# Substitutions in a minibinder against a haloacid dehalogenase-like hydrolase from Bacillota

Target sequence: MKDIKIIFFDIDGTLIAMDQDTISEKTLEALKRLQEKGVKLCLATGRGPMLVPHFEGVEFDAFLTYNGSYCYDHSGTLYSNCIPLKDIERIIKNADKMGKPVALATKDRMAANGKDQDLIDYYAFGNAEVDVAEDFEDIKKKKFIKC

Starting binder sequence: MKEYYLEKFDSEEEGRKAAKKFFDSLSPDGVEPLNIPEEGDEVGLGRIYEGYLITFNPKKKRIKVIALDDEDTEEEFQKILKELRKKFKEALNQ

In silico complex, binder last:
């Protein structure tokens, strides 16, 4: 084990079983022992930062969220891959022509300008309800946006 | 800390394929860790199963079972090894 320096863990289907909402005691204990042995623990998840759970007694060293598009540690942002504002505006304009709402993901929020069944299904996959934002115009100007 | 080599392969490609098939066959409570080896080394595969870390090292082309609890008895470790050998053979025979 001395050649193992860092381990990246997914959350859903890995640390938390797909039919559960908590980590098992055996898995939590294994994480604690890895940490005690000096192994760096990192989360690599499709979830946004606001949906990353806390695991009691385990301090993750880094967080690769939105499937690697937004990465941070306890000292701040390490990496972000943002969609430029004019591309965001084009996406919204084209969706509006088709009568379709758009959801924008920031580091703190997944906010929409309306809802339809496709968007409801997408949020439900992440165990969330569609967040129709009254401040959507302010949100689309934020530094980190994923659609 | 107790370690045991479960299997060794002649090629990285066959080892990686077999290790992935084996790890995918384990409990849903397992993890799928990625090792970032020291400078210039390849990324391995792994899974936590029943509190044990199970790894595939692509450079050494080996699967290891690692006891994370130093207080595990030799008897407990041999019991989990026997179970894992059986599961490995079953996974490859599917």
């Amino acid at each position: 084990m001395k050649d193992i320096k860092i381990i990246f863990f997914d959350i859903d289907g890995t640390l938390i079983a797909m039919d559960q909402d908590t980590i098992s005691e055996k898995t939590l204990e294994a994480l604690k022992r890895l940490q005690e042995k000096g192994v760096k623990l990192c989360l690599a998840t499709g979830r946004g930062p606001m949906l990353v759970p806390h695991f009691e007694g385990v301090e993750f060293d880094a967080f690769l969220t939105y499937n690697g598009s937004y990465c941070y540690d306890h000292s701040g942002t390490l990496y972000s891959n943002c969609i430029p504002l004019k591309d965001i505006e084009r996406i919204i304009k084209n969706a509006d022509k088709m009568g379709k709402p758009v959801a924008l993901a920031t580091k703190d929020r997944m906010a929409a300008n309306g809802k339809d069944q496709d968007l409801i299904d997408y949020y439900a996959f992440g165990n969330a309800e569609v967040d129709v934002a009254e401040d959507f115009e302010d949100i689309k100007k934020k530094k980190f946006i994923k659609c | 800390m107790k370690e045991y080599y479960l299997e060794k392969f002649d090629s990285e490609e066959e080892g990686r394929k077999a290790a992935k098939k084996f790890f995918d066959s384990l409990s849903p409570d397992g993890v799928e860790p990625l090792n970032i080896p020291e400078e210039g080394d390849e990324v391995g595969l792994g899974r936590i199963y029943e509190g044990y870390l199970i790894t595939f090292n692509p450079k050494k082309k080996r699967i290891k079972v690692i006891a994370l609890d130093d207080e595990d008895t030799e008897e407990e470790f041999q019991k989990i090894l026997k179970e894992l050998r059986k599961k490995f053979k079953e996974a490859l025979n599917q």

All structures and binding outcomes described here are computational predictions, not measurements.

## Binder strand 2 and the loops facing the target helix

The E38L/L68Y substitutions greatly compromise predicted affinity for the target. In the parent sequence, E38 on strand 2 forms a salt bridge with target K5, and the loop residue L68 packs against target A30, R33 and L34. The variant cannot be placed reliably, so the loss of charge and the added bulk are both possible causes.

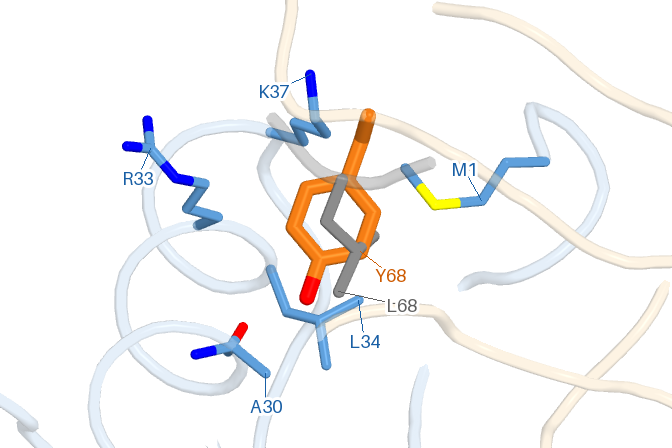
L68Y overlaid on the earlier pose near target A30, R33 and L34, with the old side chain gray, the new one orange and target residues blue. Here and below, any dashes link polar atoms that lie close in one sampled model; only those that persist from model to model count as bonds in the text.

The L34Q/P37R variant is expected to bind far less tightly than the parent sequence. Both binder positions lie on strand 2, where L34 grazes target I6, I7 and F8, and P37 grazes target D3. No dependable pose emerges, although a polar glutamine plausibly suits these nonpolar neighbors poorly.

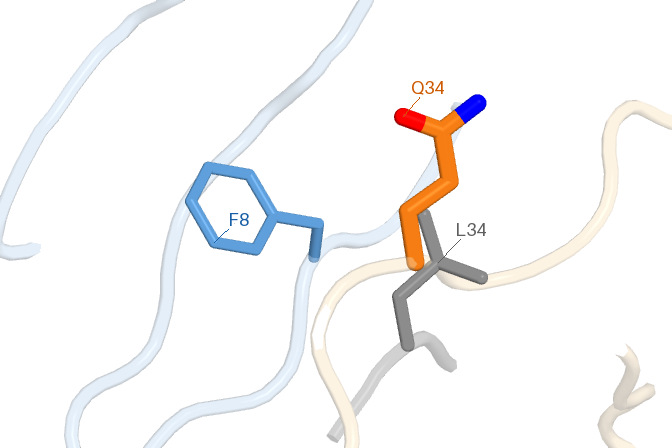
L34Q beside target F8.

Once E3Y and N57D are made, the binder is predicted to grip the target more loosely. E3 on strand 1 originally hydrogen-bonds to the backbone of target M1, and N57 on strand 4 to target D3. An aspartate at 57 could repel that acidic partner, but the variant's placement is too uncertain to tell.

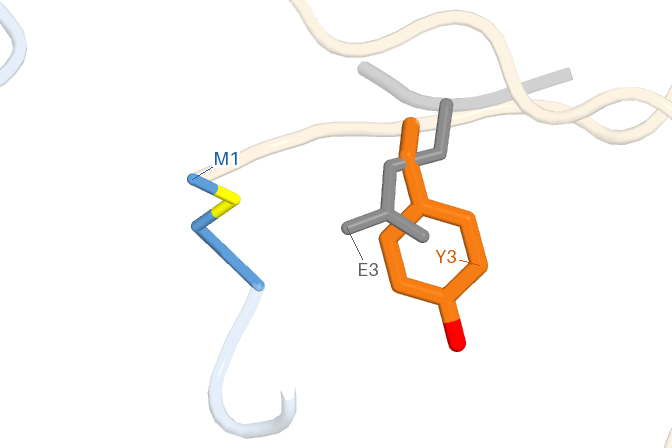
E3Y beside target M1.

The E50H/L68F variant is modelled as a much weaker binder than the parent sequence. It removes the loop carboxylate that pairs with target K26 and puts an aromatic ring in place of the leucine lying against the target helix. Without a credible pose, neither change can be singled out.

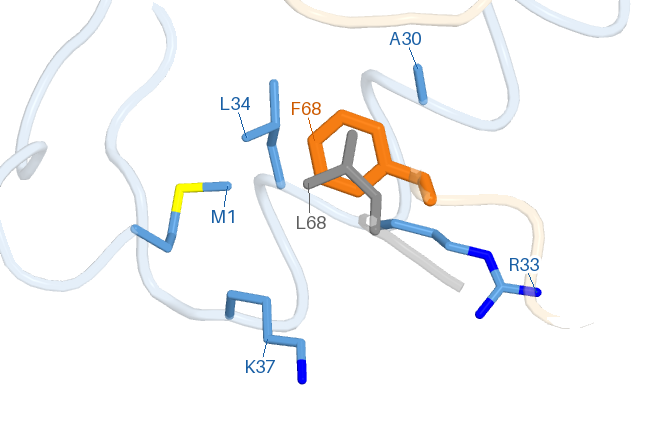
L68F near target A30, R33 and L34.

The I36D/G51R substitutions sharply reduce predicted affinity. Binder I36 on strand 2 packs against target I6 and F8, while loop residue G51 lies at the edge of target K26. The new arrangement is unresolved, but a charge among hydrophobic residues and an arginine near a lysine could each be costly.

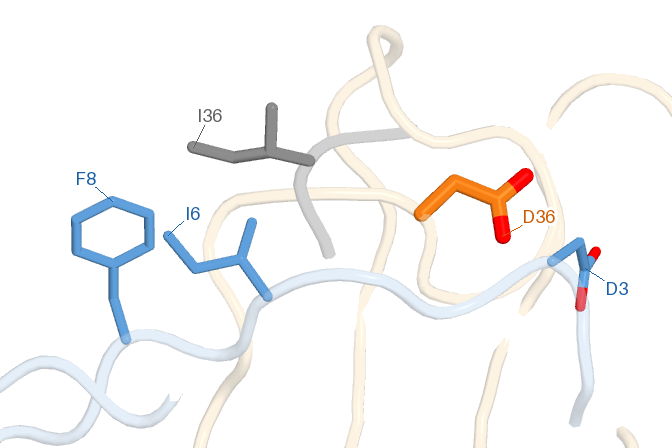
I36D overlaid on the earlier pose near target D3, I6 and F8.

The G30A/L68N variant is expected to bind far less tightly than the parent sequence. Binder G30, in a loop, only brushes target G13 and T14. Alanine restricts backbone flexibility, and asparagine offers less nonpolar surface than L68 to the target helix. These remain conjectures, as the variant adopts no well-defined pose.

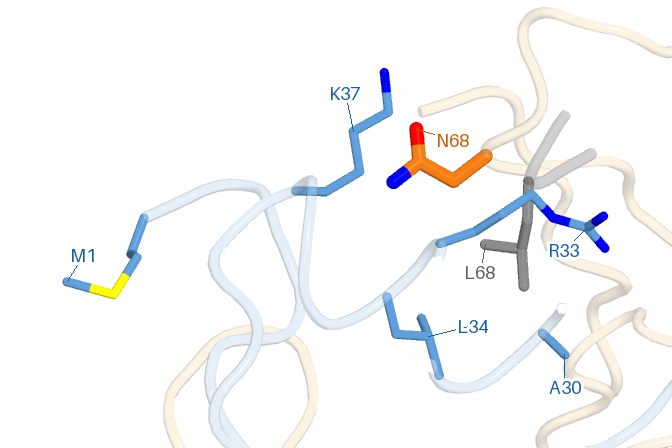
L68N near target A30, R33 and L34.

## Binder positions 37–38 and 66–69

Once P37W and E38M are made, the binder is predicted to grip the target much more tightly. Where P37 only grazed target D3, W37 forms backbone hydrogen bonds with target K5 and I6 and packs against I6. M38 gives up the salt bridge and makes only glancing contact with target D3 and K5. Binder E39 gains a backbone hydrogen bond and packing with target D3, and binder V31 reaches target G13.

Replacing proline supplies a backbone NH, which probably helps strand 2 pair with the target strand. That is no guarantee, since L34Q/P37R also removes the proline, and the contribution of M38 is not isolated. Both substitutions are carried into the parent sequence.

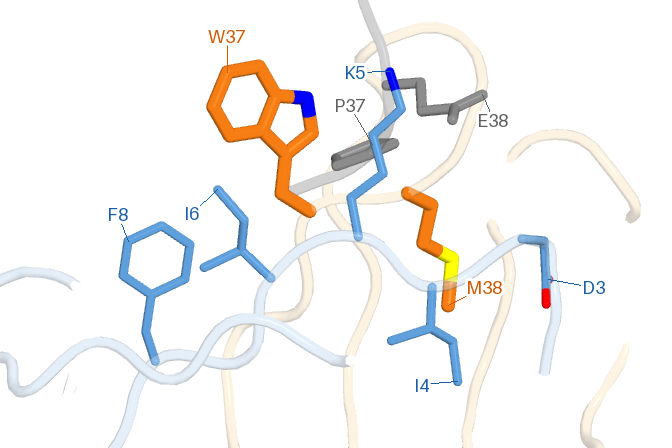
P37W and E38M along target D3 to F8, with the earlier binder overlaid on the new pose.

The I66V/L68R variant is modelled as a weaker binder than the parent sequence. V66 on strand 5 preserves the packing against target M1, but R68 barely reaches target R33 and leaves target A30 and L34. Binder D70 also loses its salt bridge with target K37, although binder M38 gains packing on target D3. Arginine is probably a poor match for a hydrophobic patch bordered by positive charges.

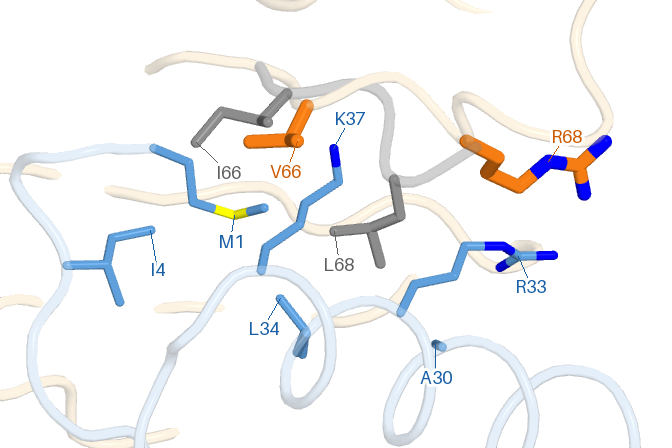
L68R and I66V near target M1, A30, R33, L34 and K37.

The M38V/L68V substitutions severely compromise predicted affinity. V68 touches the same helical residues as the leucine, and V38 packs against target D3. However, target D3 loses its packing with binder E39 and its salt bridge with binder K64. These losses may contribute, but the contacts do not clearly explain so large a drop.

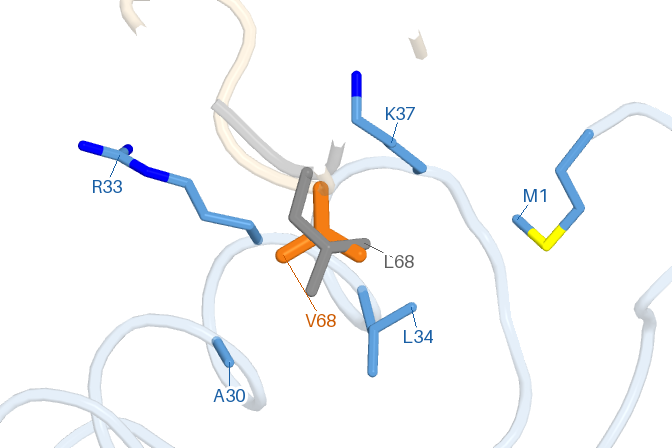
L68V near target A30, R33 and L34.

The L68W/D69E variant is expected to bind far less tightly than the parent sequence. W68 keeps target R33 and L34 but exchanges target A30 for M1. In the same loop, D69 packs against target R33 and forms a salt bridge with it, whereas E69 makes no persistent contact. Binder E3 also comes close to the like charge of target D3. Retaining a negative charge at 69 thus seems insufficient, at least beside a bulky neighbor.

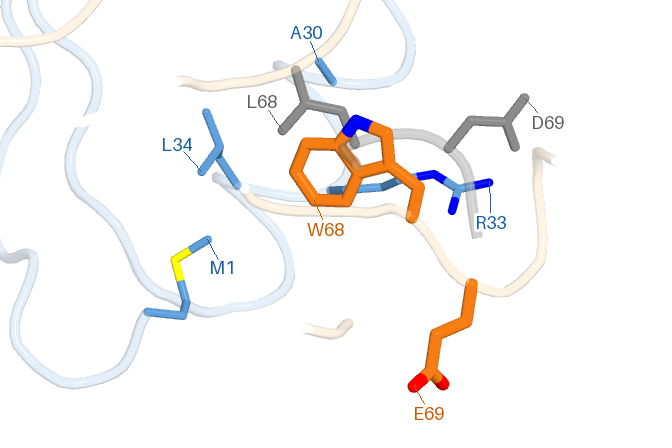
L68W and D69E near target M1, A30, R33 and L34, with the earlier binder overlaid on the new pose.

## The flanking loops

Once E32K and L34V are made, the binder is predicted to grip the target more loosely. Loop residue E32 only skims target T14, while K32 forms a salt bridge with target D10 and a backbone hydrogen bond with target G13. V34 adds target F8 to the leucine's contacts with target I7 and F9, though binder N35 stops packing on F8. The apparent gains leave the outcome unexplained.

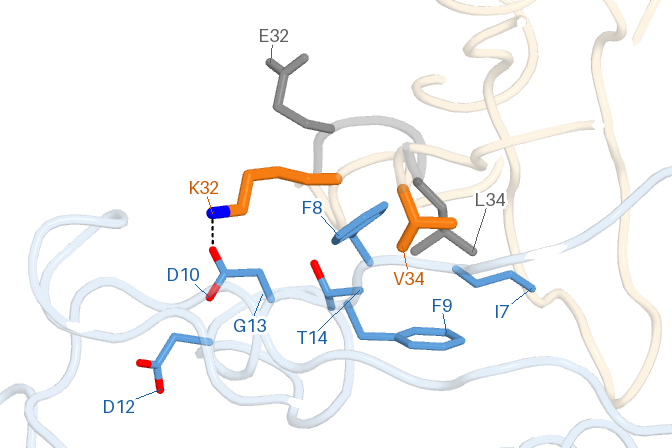
L34V and E32K near target I7, F8, F9, D10 and G13.

The M1F/D69W variant is modelled as a much weaker binder than the parent sequence. Binder M1 has no stable contact in the parent, whereas F1 packs against target M1, R33, L34 and K37. W69 abandons target R33 and rests on target K26. The binder shifts, gaining contacts at positions 36–38 while its L34 leaves target I7 and F9 and its V31 leaves target G13. The new aromatic contacts may come at the expense of the overall fit.

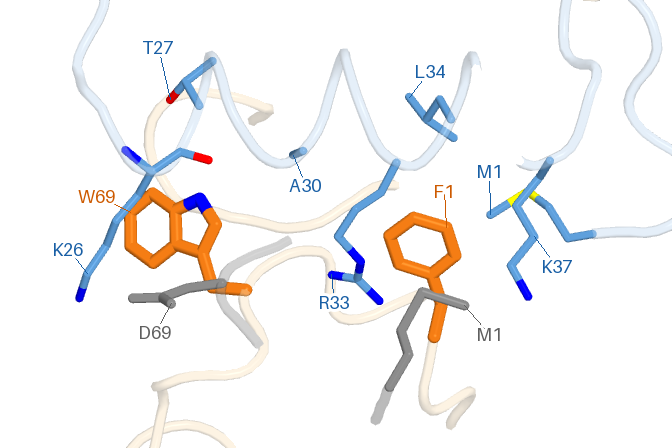
M1F and D69W near target M1, K26, R33, L34 and K37, with the earlier binder overlaid on the new pose.

The E50L/D69Y substitutions lower predicted affinity. L50 loses the salt bridge with target K26 and finds no lasting replacement. Y69 hydrogen-bonds to the backbone of target K26 and packs against target E29 and R33. Binder E71 takes over the salt bridge to R33, while binder L68 stops packing on it. The substitute contacts appear not to compensate for the original acidic pairings.

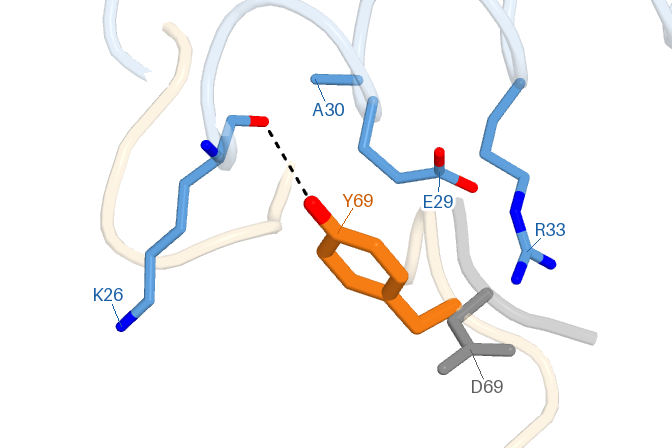
D69Y near target K26, E29, A30 and R33.

The E39F/A67V variant is expected to bind far less tightly than the parent sequence. F39, in the loop after strand 2, packs against target D3 and I4 but lacks the backbone hydrogen bond that E39 makes with D3. V67 on strand 5 loses the alanine's slight contact with target K37. The binder moves, with its I36 replacing N35 as backbone partner of target F8 and its L34 leaving target I7 and F9. This suggests a less favorable strand alignment.

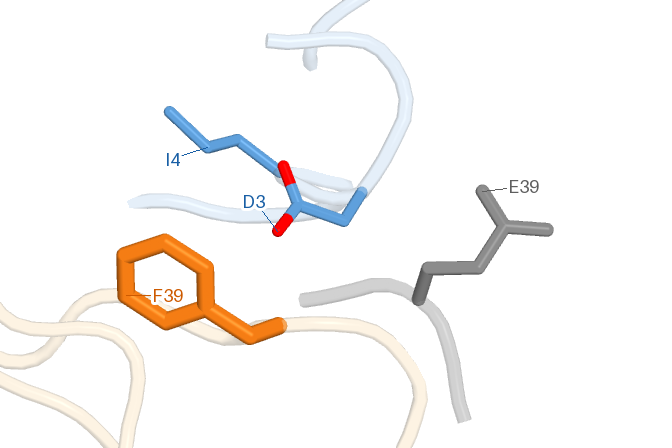
E39F beside target D3 and I4, with the earlier binder overlaid on the new pose.

## The binder's sheet and helices

Once N35A and L53M are made, the binder is predicted to grip the target more tightly. A35 on strand 2 retains the backbone hydrogen bond and packing with target F8, and M53 on strand 4 still packs against target I7. The differences lie nearby: binder V31 trades target G13 for F9, T14 and T27, while binder L34 leaves target I7 and F9. Better seating of V31 may account for the gain, which cannot be assigned to either substitution. Both enter the parent sequence.

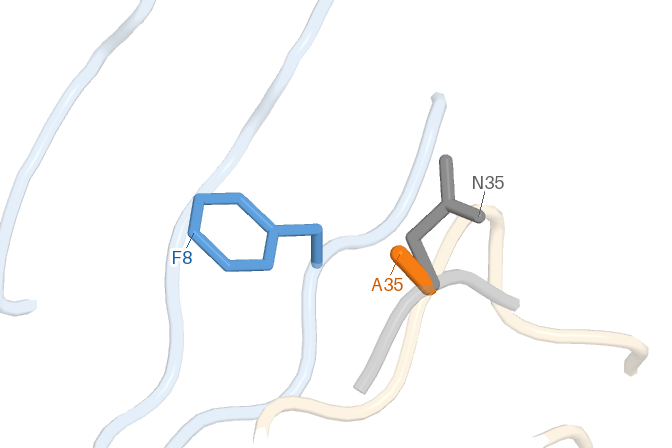
N35A beside target F8.

The L34I/W37L variant is modelled as a stronger binder than the parent sequence. I34 keeps the leucine's backbone hydrogen bond and packing with target F8 and extends to target F9, D10 and A44. L37 reproduces the tryptophan's contacts with target K5 and I6, so these do not require an aromatic ring. The gain comes despite losing the hydrogen bonds from binder E3 and N57 and the packing of binder A35. Isoleucine may fill this site better, although branching alone is no explanation, given the E32K/L34V result. Both substitutions are carried forward.

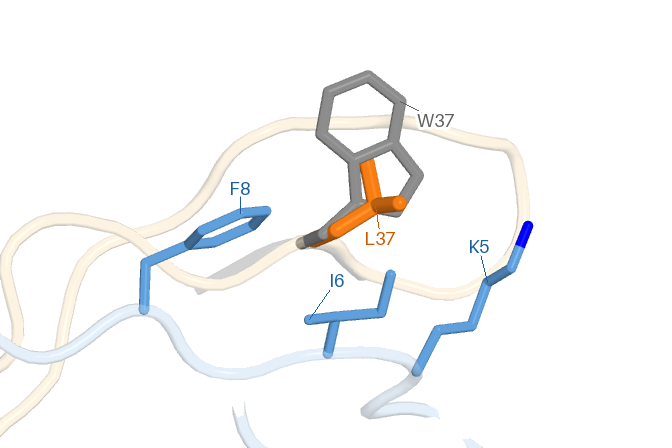
W37L beside target K5, I6 and F8.

The S25E/K82N substitutions greatly compromise predicted affinity. These positions lie on binder helices 1 and 2, and neither makes sustained target contact before or after. Binder V31 nevertheless leaves target F9 and T27 for G13, and binder P33 leaves target I7, while binder I34 gains target T14 and binder E3 regains target M1. An indirect effect is possible, but the contacts do not reveal its cause.

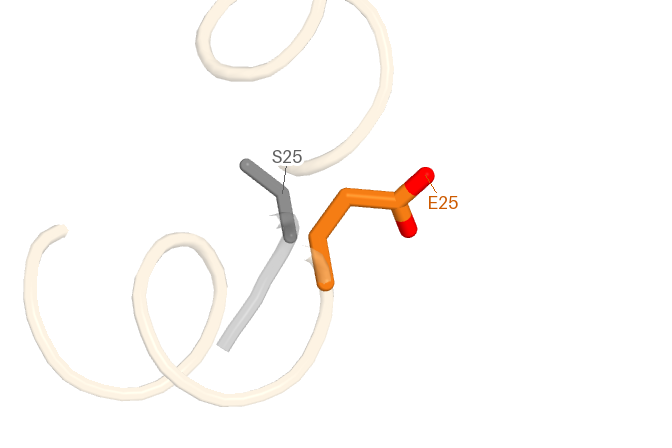
S25E, with no target residue close enough to be drawn.

## What the target favors

The best design overall carries L34I, N35A, P37L, E38M and L53M. It has a confidently modelled interface and is predicted to bind much more tightly than the starting binder.

Final binder sequence: MKEYYLEKFDSEEEGRKAAKKFFDSLSPDGVEPIAILMEGDEVGLGRIYEGYMITFNPKKKRIKVIALDDEDTEEEFQKILKELRKKFKEALNQ

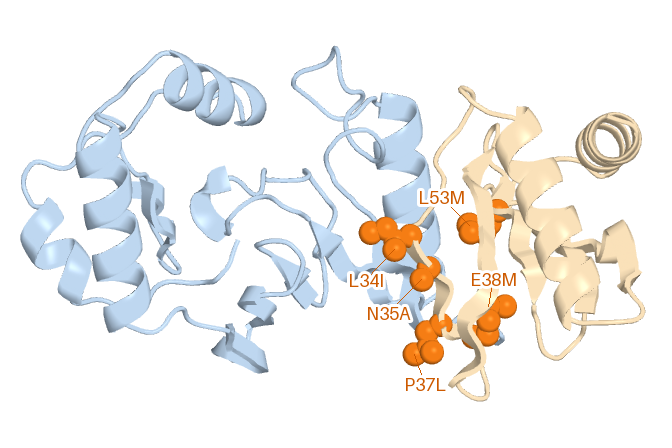
The final complex, with the target pale blue, the binder pale orange and side chains that differ from the start as orange spheres.

The predictions favor a binder strand that pairs with the target's N-terminal segment, through backbone hydrogen bonds from binder 34 and 35 to target F8, from 37 to target K5 and I6, and from 39 to target D3. The preferred side chains along it are nonpolar: isoleucine at 34 and 36, alanine at 35, leucine at 37 and methionine at 38. Binder V31, P33, I48 and M53 add hydrophobic packing around target I7 and F9, and binder I66 covers target M1.

Against the target helix, the models favor leucine at binder 68, on target A30, R33 and L34. Acidic residues surround it, with binder E50, D69 and D70 pairing with target K26, R33 and K37, respectively. Near the target's N-terminus, binder D41 and K64 form salt bridges with target K5 and D3.

The predictions argue against proline at binder 37, polar replacements at 34 or 36, and aromatic residues at 39 or 69. Every variant that replaces binder L68 or D69 also fares worse. Because all substitutions are made in pairs, these preferences are inferences, and neither extra contacts nor distance from the interface ensures that a change preserves predicted affinity.